User: How does an antibody grip a surface where exposed hydrophobic side chains lie among acidic ones? That is the problem posed by the strands of this DUF302 domain-containing protein from Caldilineaceae.

Target: MDVASFIEETLLGLAGIPQIVDSMVNVEGPVADGFGFVDDALYLRFYFNERTGTTAFALIQSDERVWGIDCDNRRGWHLHPVDAAQRHEPSDPKTIGEIMGLIAAALEAIVSSAS

Starting Fv: VH: EVQLVQSGAEVKKPGASVKVSCKASGYTFTILNIYWVRQAPGQGLEWIGEIIIEFDVTNFNEKFKSRATLTVDTSTSTAYLELSSLRSEDTAVYYCARLLPRQYWGQGTLVTVSS VL: DIQMTQSPSSLSASVGDRVTITCKASQNIYIALAWFQQKPGKAPKGLIYSASKLLSGVPSRFSGSGSGTDFTLTISSLQPEDFATYYCQQLNNNPFTFGQGTKVEIK

Backbone model:
């Protein structure tokens, strides 16, 4: 997967998540680094490096990570679940579409518990 | 509350190096980027570069790429800018900042380069 | 590089005046624009992110608008503490570039 494809699939997926009202992405060479905004306190950070294959998605609430899924060469795919975001739980490889589903589910859980 | 606290003012001779520190608190240090910006006396602001801490990736303004080094110490939540081969035109206030998704600025570090 | 052009370079105003500052990007930056305030000898202080959203603790007299290439910062009723220099910054592409600043002075 190249950086252009990652951006296209990610932004398309984010557009399908009703809590995400805006997004931005910064591209520098092989790297995409971006955000999907829910509100002032809650947002998604995403990162992709086409050179290394490093891929990460993190939900940040009040300046703390509250959920994540990432892949790097050292650990492979890992999940940081909503109830234990500091843990690294092994995960099967995920497509961007599957990750968008996980993000939507995590956002539903976070938004419901905050209300 | 998010805080970026920088090291104190420095006086250097031409040809020396300077290393400015930036201690972060109030957020998960590794999930967001640290940016470096400078402002020469009576001048506008100039972006030096960024470090993507979680993935150890640095990006620089081309003007500084050959002389600037950005590092972090995650155990102390501290970022560093090192600028080598100093010249009198490097006299400036150096800032660390988070710029994305929203701004938090350090207090600045005056570096004076004089004979 | 994306050039950011602020207008005006300086202005004189009285307490209570409505102040409008504009920022033009040399290419589309969508909403990736921030505004910040700087007083002499002080660090920059963030005001607006994502073109229109206020940072926490920023008074509601500050507002931002625009998208694409044309952006505006408005101070609805200028206060004594608002006499400062104001900068815009684009955050769409590296290097992140700044406007040249707008100095707001007492009339």
């Amino acid at each position: 997967m190249d950086v252009a494809s990652f951006i296209e699939e990610t932004l398309l997926g984010l557009a399908g998540i009703p809590q995400i009202v805006d997004s931005m992405v910064n591209v520098e060479g092989p790297v995409a680094d971006g955000f999907g905004f829910v509100d002032d306190a809650l947002y998604l950070r995403f990162y992709f490096n086409e050179r290394t294959g490093t891929t990460a998605f993190a939900l940040i609430q009040s300046d703390e990570r509250v959920w994540g899924i990432d892949c790097d060469n050292r650990r492979g795919w890992h999940l940081h679940p909503v109830d234990a975001a500091q843990r690294h739980e092994p995960s099967d490889p995920k497509t961007i579409g599957e990750i968008m589903g996980l993000i939507a589910a995590a956002l539903e859980a976070i938004v419901s518990s905050a209300s | 509350e998010v805080q970026l606290v920088q090291s104190g003012a420095e006086v250097k001779k031409p040809g020396a190096s300077v290393k400015v520190s930036c201690k972060a608190s109030g957020y998960t240090f590794t999930i967001l980027n640290i940016y470096w910006v400078r402002q020469a006396p009576g001048q506008g602001l100039e972006w030096i570069g960024e470090i993507i801490i979680e993935f150890d990736v640095t990006n620089f303004n081309e003007k500084f790429k050959s002389r600037a080094t950005l590092t972090v110490d995650t155990s102390t939540s501290t970022a560093y800018l090192e600028l080598s081969s100093l010249r009198s035109e490097d006299t400036a206030v150096y800032y660390c900042a988070r710029l994305l998704p929203r701004q938090y600025w350090g207090q600045g570090t005056l570096v004076t380069v004089s004979s | 590089d994306i050039q950011m052009t602020q207008s005006p370079s300086s202005l004189s105003a009285s307490v209570g005046d409505r102040v409008t500052i504009t920022c033009k990007a040399s290419q589309n930056i969508y909403i990736a624009l921030a505004w910040f305030q700087q007083k002499p000898g002080k660090a920059p202080k963030g005001l607006i992110y994502s073109a229109s959203k206020l940072l926490s603790g920023v008074p509601s007299r500050f507002s931002g608008s625009g998208s694409g290439t044309d952006f505006t910062l408005t101070i609805s009723s200028l206060q004594p503490e608002d006499f400062a220099t104001y900068y815009c910054q684009q955050l769409n592409n590296n290097p992140f570039t700044f406007g040249q600043g707008t100095k707001v002075e007492i009339k």

Model: It has to cover the hydrophobic patches while leaving the carboxylates water or polar partners. All structures and binding outcomes here are computed by a model, not measured. Numbering is sequential along each chain; antibody residues are marked heavy or light, and the rest are the target's. Each round starts from the parent, the best design so far.

User: What does heavy Y27D/I52T do?

Model: Predicted binding is weaker. Heavy Y27 in CDR-H1 rests against D63, and heavy I52 in CDR-H2 against Y47. The smaller replacements give up that packing and the antibody sits differently. Either mutation could be responsible.

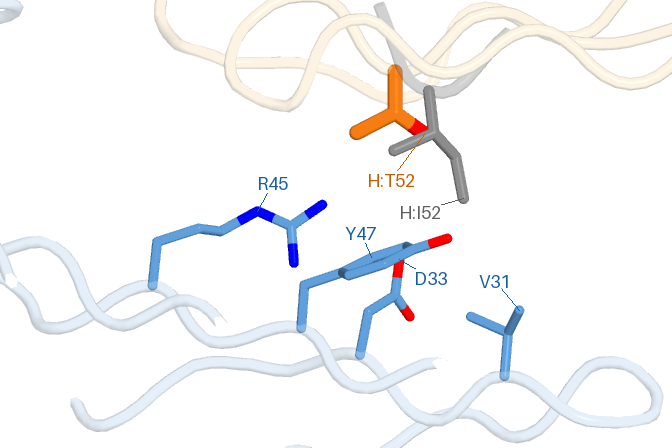
Heavy I52T, with the old side chain gray, the new one orange, and target D33, R45 and Y47 blue. In every panel, a dashed line is a polar contact in that particular model; only those that persist from model to model count as bonds in the text.

User: And heavy N33Q/R102F?

Model: The modelled interaction gets weaker. Heavy N33 hydrogen-bonds to D33 and R45, which the longer glutamine only grazes. Heavy R102 bonds to the D40 backbone, whereas phenylalanine finds no lasting partner. The pose shifts, and CDR-H1 loses contacts with D63 and E64.

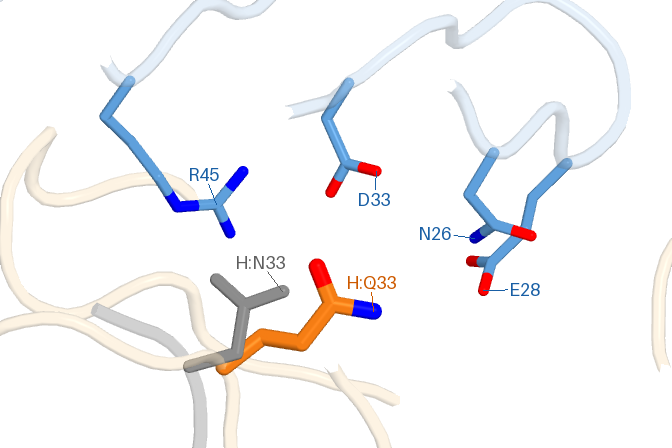
Heavy N33Q beside target E28, D33 and R45.

User: What about heavy L100G in CDR-H3?

Model: It weakens predicted binding. The leucine lies against M24 and F35, while glycine only brushes F35. In this parent, the lost hydrophobic cover seems to go uncompensated.

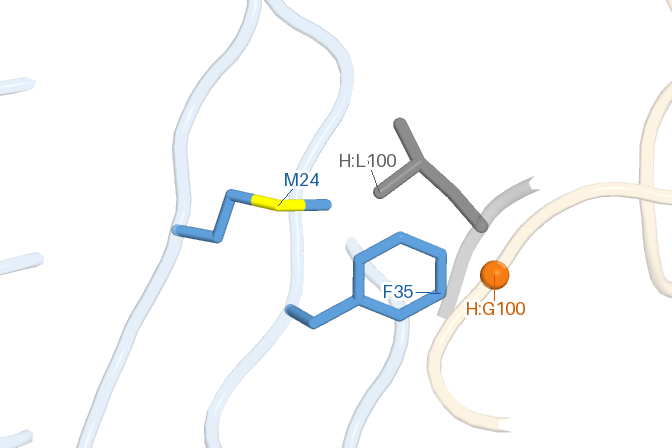
Heavy L100G with target M24 and F35.

User: How does light I31N fare?

Model: Predicted binding is stronger, and this becomes the parent. In CDR-L1, isoleucine hardly reaches D22, but asparagine hydrogen-bonds to it and to the S23 backbone. An amide probably suits this polar spot better. Elsewhere, light A32 settles against M24 and heavy E54 forms a salt bridge with R45.

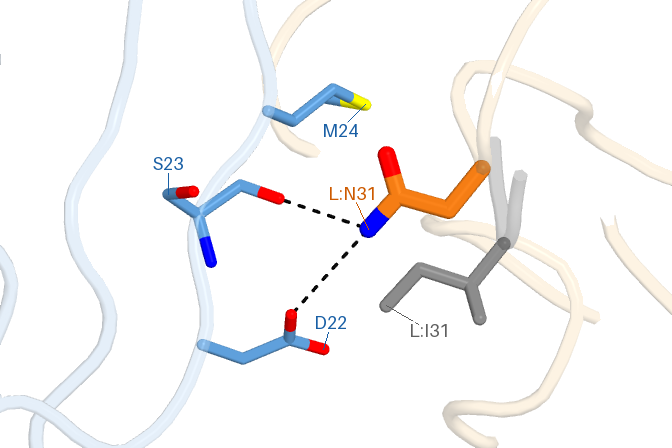
Light I31N with target D22, S23 and M24.

User: What does heavy L100G do in this parent?

Model: The modelled interaction gets much weaker. Leucine's packing against M24, N26 and F35 disappears. Light N31 also loses its bond to S23, and light A32 its contact with M24, suggesting that the leucine supports its neighbours here.

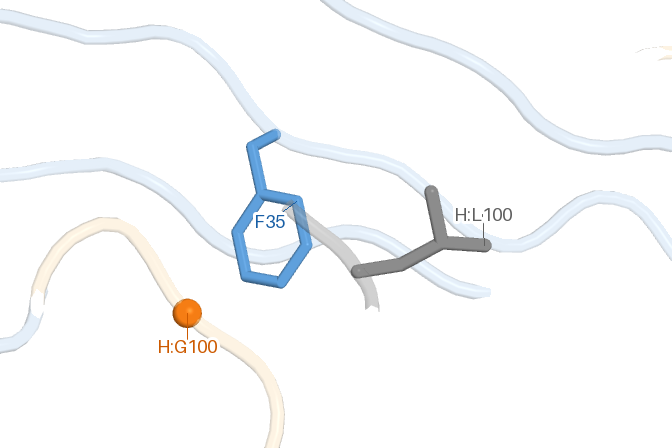
Heavy L100G near target F35, with the parent laid onto the new pose.

User: And heavy T28R/L100W?

Model: Predicted binding is far weaker. The mutations replace a threonine that bonds to D63 and E64 and the leucine over M24 and F35. The larger residues may not fit, but there is no reliable pose from which to read a cause.

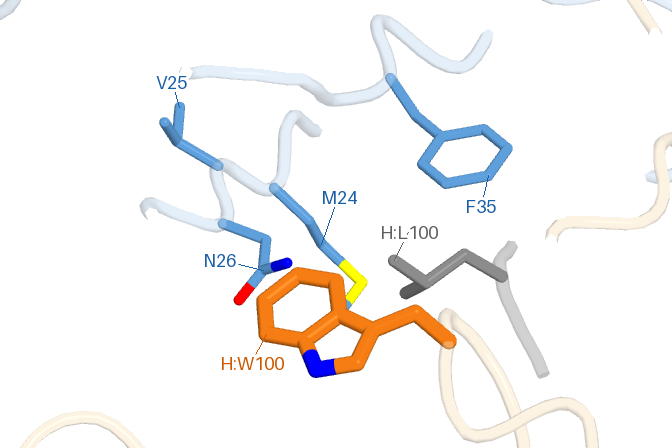
Heavy L100W with target M24, N26 and F35.

User: What happens with light N93S?

Model: Predicted binding is about the same, so the parent stays. Both residues only skim N26 and V27 from CDR-L3, leaving apparently little to gain or lose.

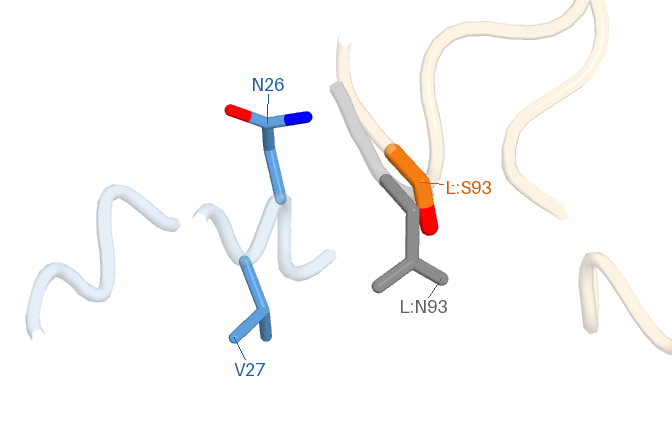
Light N93S beside target N26 and V27.

User: How about heavy P101K?

Model: The modelled interaction becomes far weaker. This CDR-H3 proline nestles against F35, F37 and Y43. A flexible, charged lysine plausibly suits that aromatic patch poorly and may loosen the loop, though the variant's pose is too uncertain to tell.

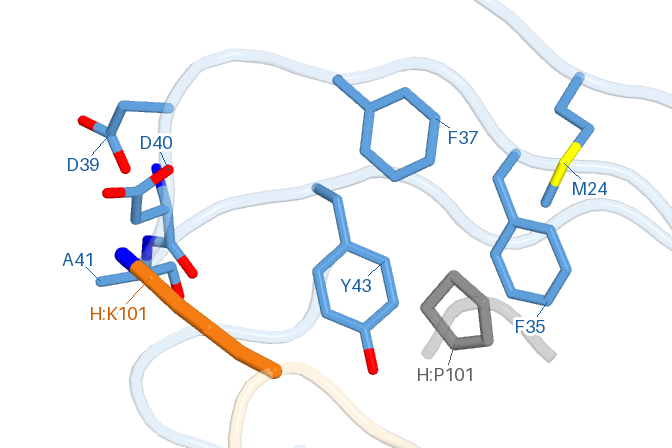
Heavy P101K laid onto the parent's pose, among target F35, F37 and Y43.

User: And light S50E in CDR-L2?

Model: Predicted binding is weaker. Serine lightly touches M24 and F37. Glutamate packs against F37 but brings negative charge near D22, while light K53 loses its F37 contact and heavy E54 its bridge to R45. Repulsion and these rearrangements may both contribute.

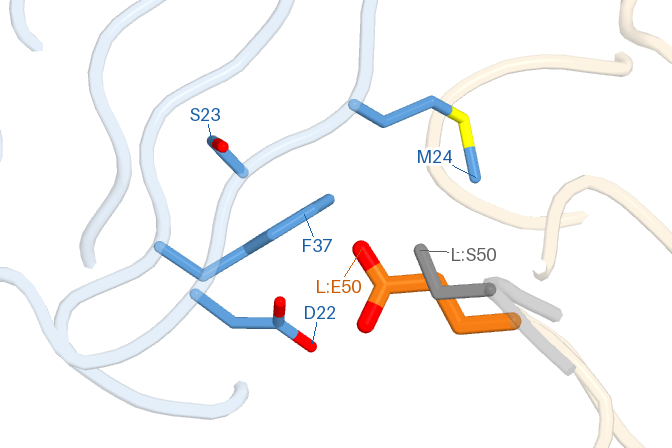
Light S50E with target D22, M24 and F37.

User: What does light K53R/F96W do?

Model: The modelled interaction gets stronger, and both mutations are carried forward. Arginine keeps lysine's salt bridge to D22, trades packing on F37 for V21, and hydrogen-bonds to the V21 backbone. In CDR-L3, tryptophan lies against N26 as phenylalanine does. The added bond is an appealing explanation, but neither mutation is tested alone.

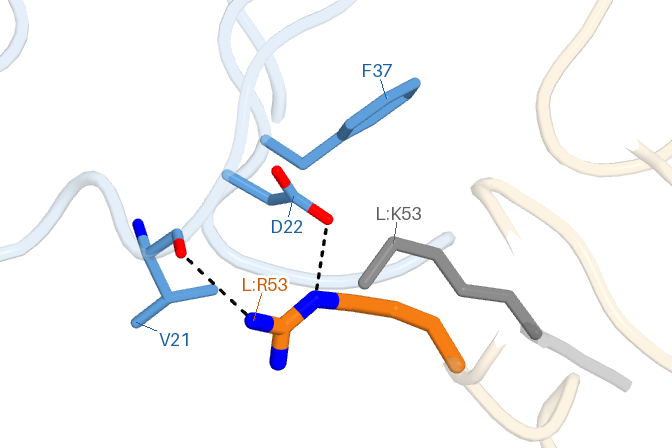
Light K53R with target V21, D22 and F37.

User: What about heavy F55I with light R53Y?

Model: Together they weaken predicted binding. Isoleucine keeps the CDR-H2 contacts with Y47 and T54 but misses A56. Tyrosine still lies against V21 and D22, without arginine's salt bridge or backbone bond. Either loss could matter.

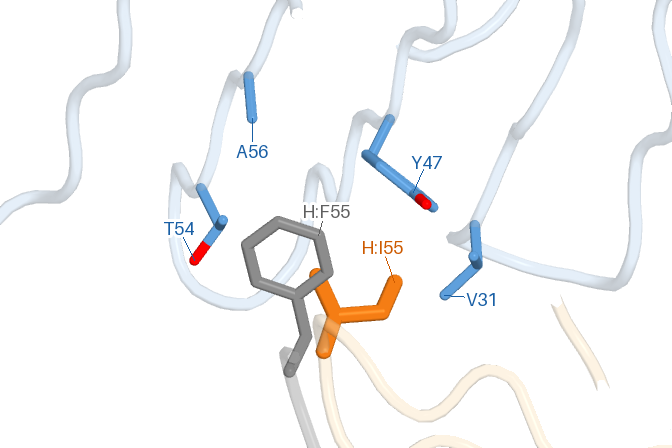
Heavy F55I with target Y47, T54 and A56.

User: And heavy L99Y with light S50E?

Model: Predicted binding is essentially unchanged, and neither is kept. Tyrosine gives up leucine's contact with F35. Glutamate replaces serine's hydrogen bond to D22, present in this parent, with a like charge, yet packs against D22, M24 and F37. That packing may offset the losses.

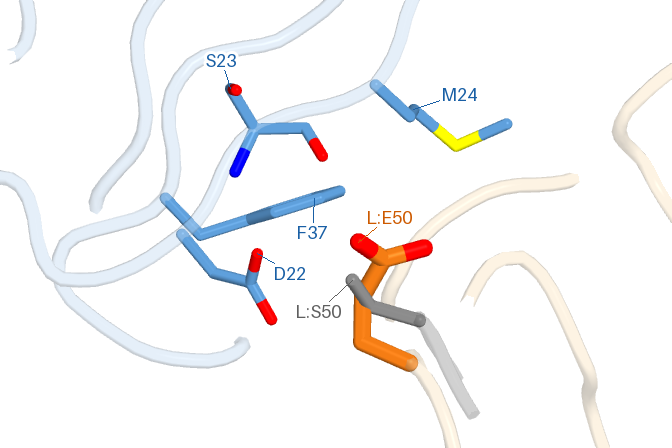
Light S50E among target D22, S23, M24 and F37.

User: How does heavy L99N/L100G fare?

Model: Predicted binding is stronger, making this the new parent. The contacts do not explain why: heavy L99 packs against F35 and heavy L100 against M24 and F35, while their replacements make only glancing contact. Asparagine and glycine might let the loop adopt an easier conformation. Since heavy L100G alone weakens predicted binding in earlier parents, its effect may depend on its neighbour or on the changed light chain.

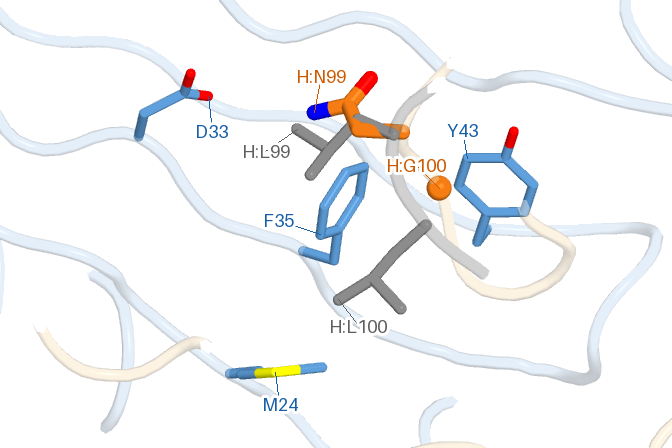
Heavy L99N/L100G with target M24, F35 and Y43.

User: What happens with heavy G26P and light Y49S?

Model: The modelled interaction gets weaker. Heavy position 26 stays at the fringe, near E64. Light Y49, a framework residue, covers F37 and D40 and bonds to the D40 backbone, all of which serine loses. That seems the likelier cause, although proline could also strain CDR-H1.

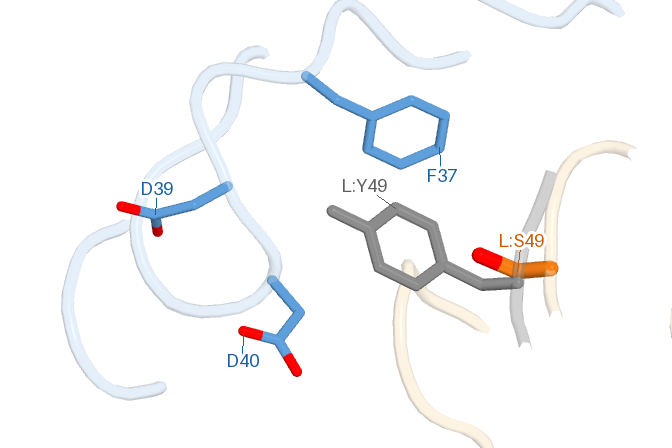
Light Y49S with target F37, D39 and D40.

User: And heavy N33L with light Y49F?

Model: Predicted binding holds about level, and the parent stays. Leucine loses the hydrogen bonds to D33 and R45, though heavy E54 regains its bridge to R45, perhaps compensating. Phenylalanine preserves the packing on F37 and D40 without the backbone bond, suggesting that the ring matters more than the hydroxyl.

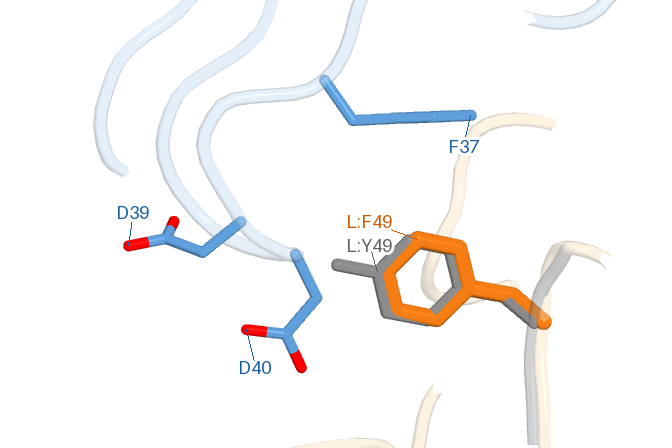
Light Y49F beside target F37, D39 and D40.

User: What does light N92M do?

Model: The modelled interaction is about as strong as before, and the mutation is not kept. This CDR-L3 position bonds to N26 through its backbone, which methionine can do equally well.

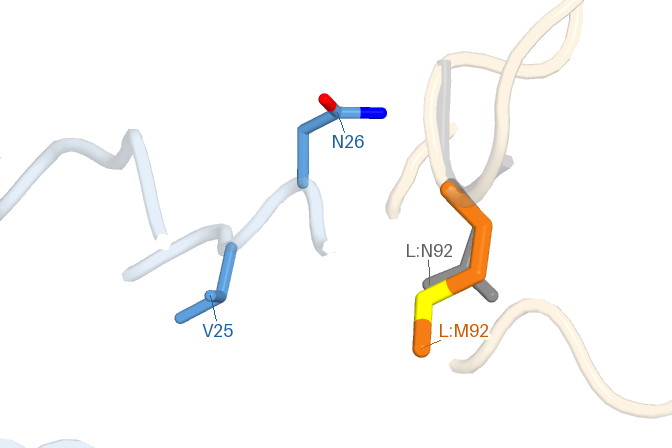
Light N92M with target V25 and N26.

User: Which design is best overall?

Model: The one carrying heavy L99N/L100G and light I31N/K53R/F96W. Its predicted binding is far stronger than the starting design's, and its interface is modelled with confidence.

Final Fv: VH: EVQLVQSGAEVKKPGASVKVSCKASGYTFTILNIYWVRQAPGQGLEWIGEIIIEFDVTNFNEKFKSRATLTVDTSTSTAYLELSSLRSEDTAVYYCARNGPRQYWGQGTLVTVSS VL: DIQMTQSPSSLSASVGDRVTITCKASQNIYNALAWFQQKPGKAPKGLIYSASRLLSGVPSRFSGSGSGTDFTLTISSLQPEDFATYYCQQLNNNPWTFGQGTKVEIK

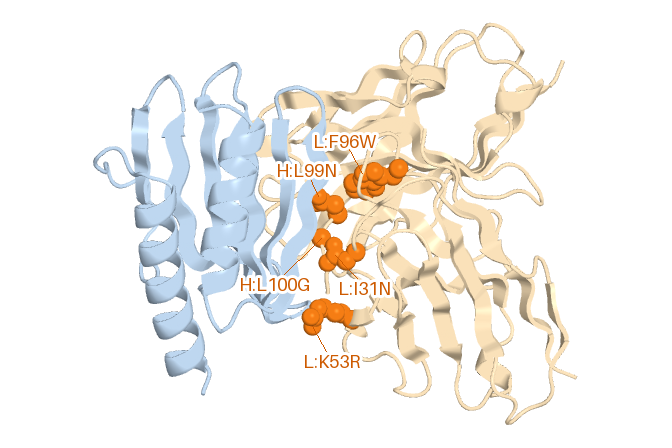
The final complex, with the target pale blue, the antibody pale orange and the mutated side chains as orange spheres.

User: So what does this target want from a binder?

Model: The predictions favor hydrogen-bond donors and positive charge facing its acids: light N31 and R53 at D22 and the neighbouring backbone, heavy R102 at D40, and heavy R98 at D63. They favor rings over its aromatic patches, with heavy P101 against F37 and Y43, an aromatic residue at light 49 against F37, and heavy F55 alongside heavy I52 at Y47. Several of these preferences rest on paired mutations, and that for heavy R98 on contacts alone.

They disfavor lysine at heavy 101, trimming the aromatic contacts, and, depending on context, an acid beside D22. Heavy 99 and 100 are best judged together, since glycine at heavy 100 is favored only in the design that also has asparagine next door and the remodelled light chain.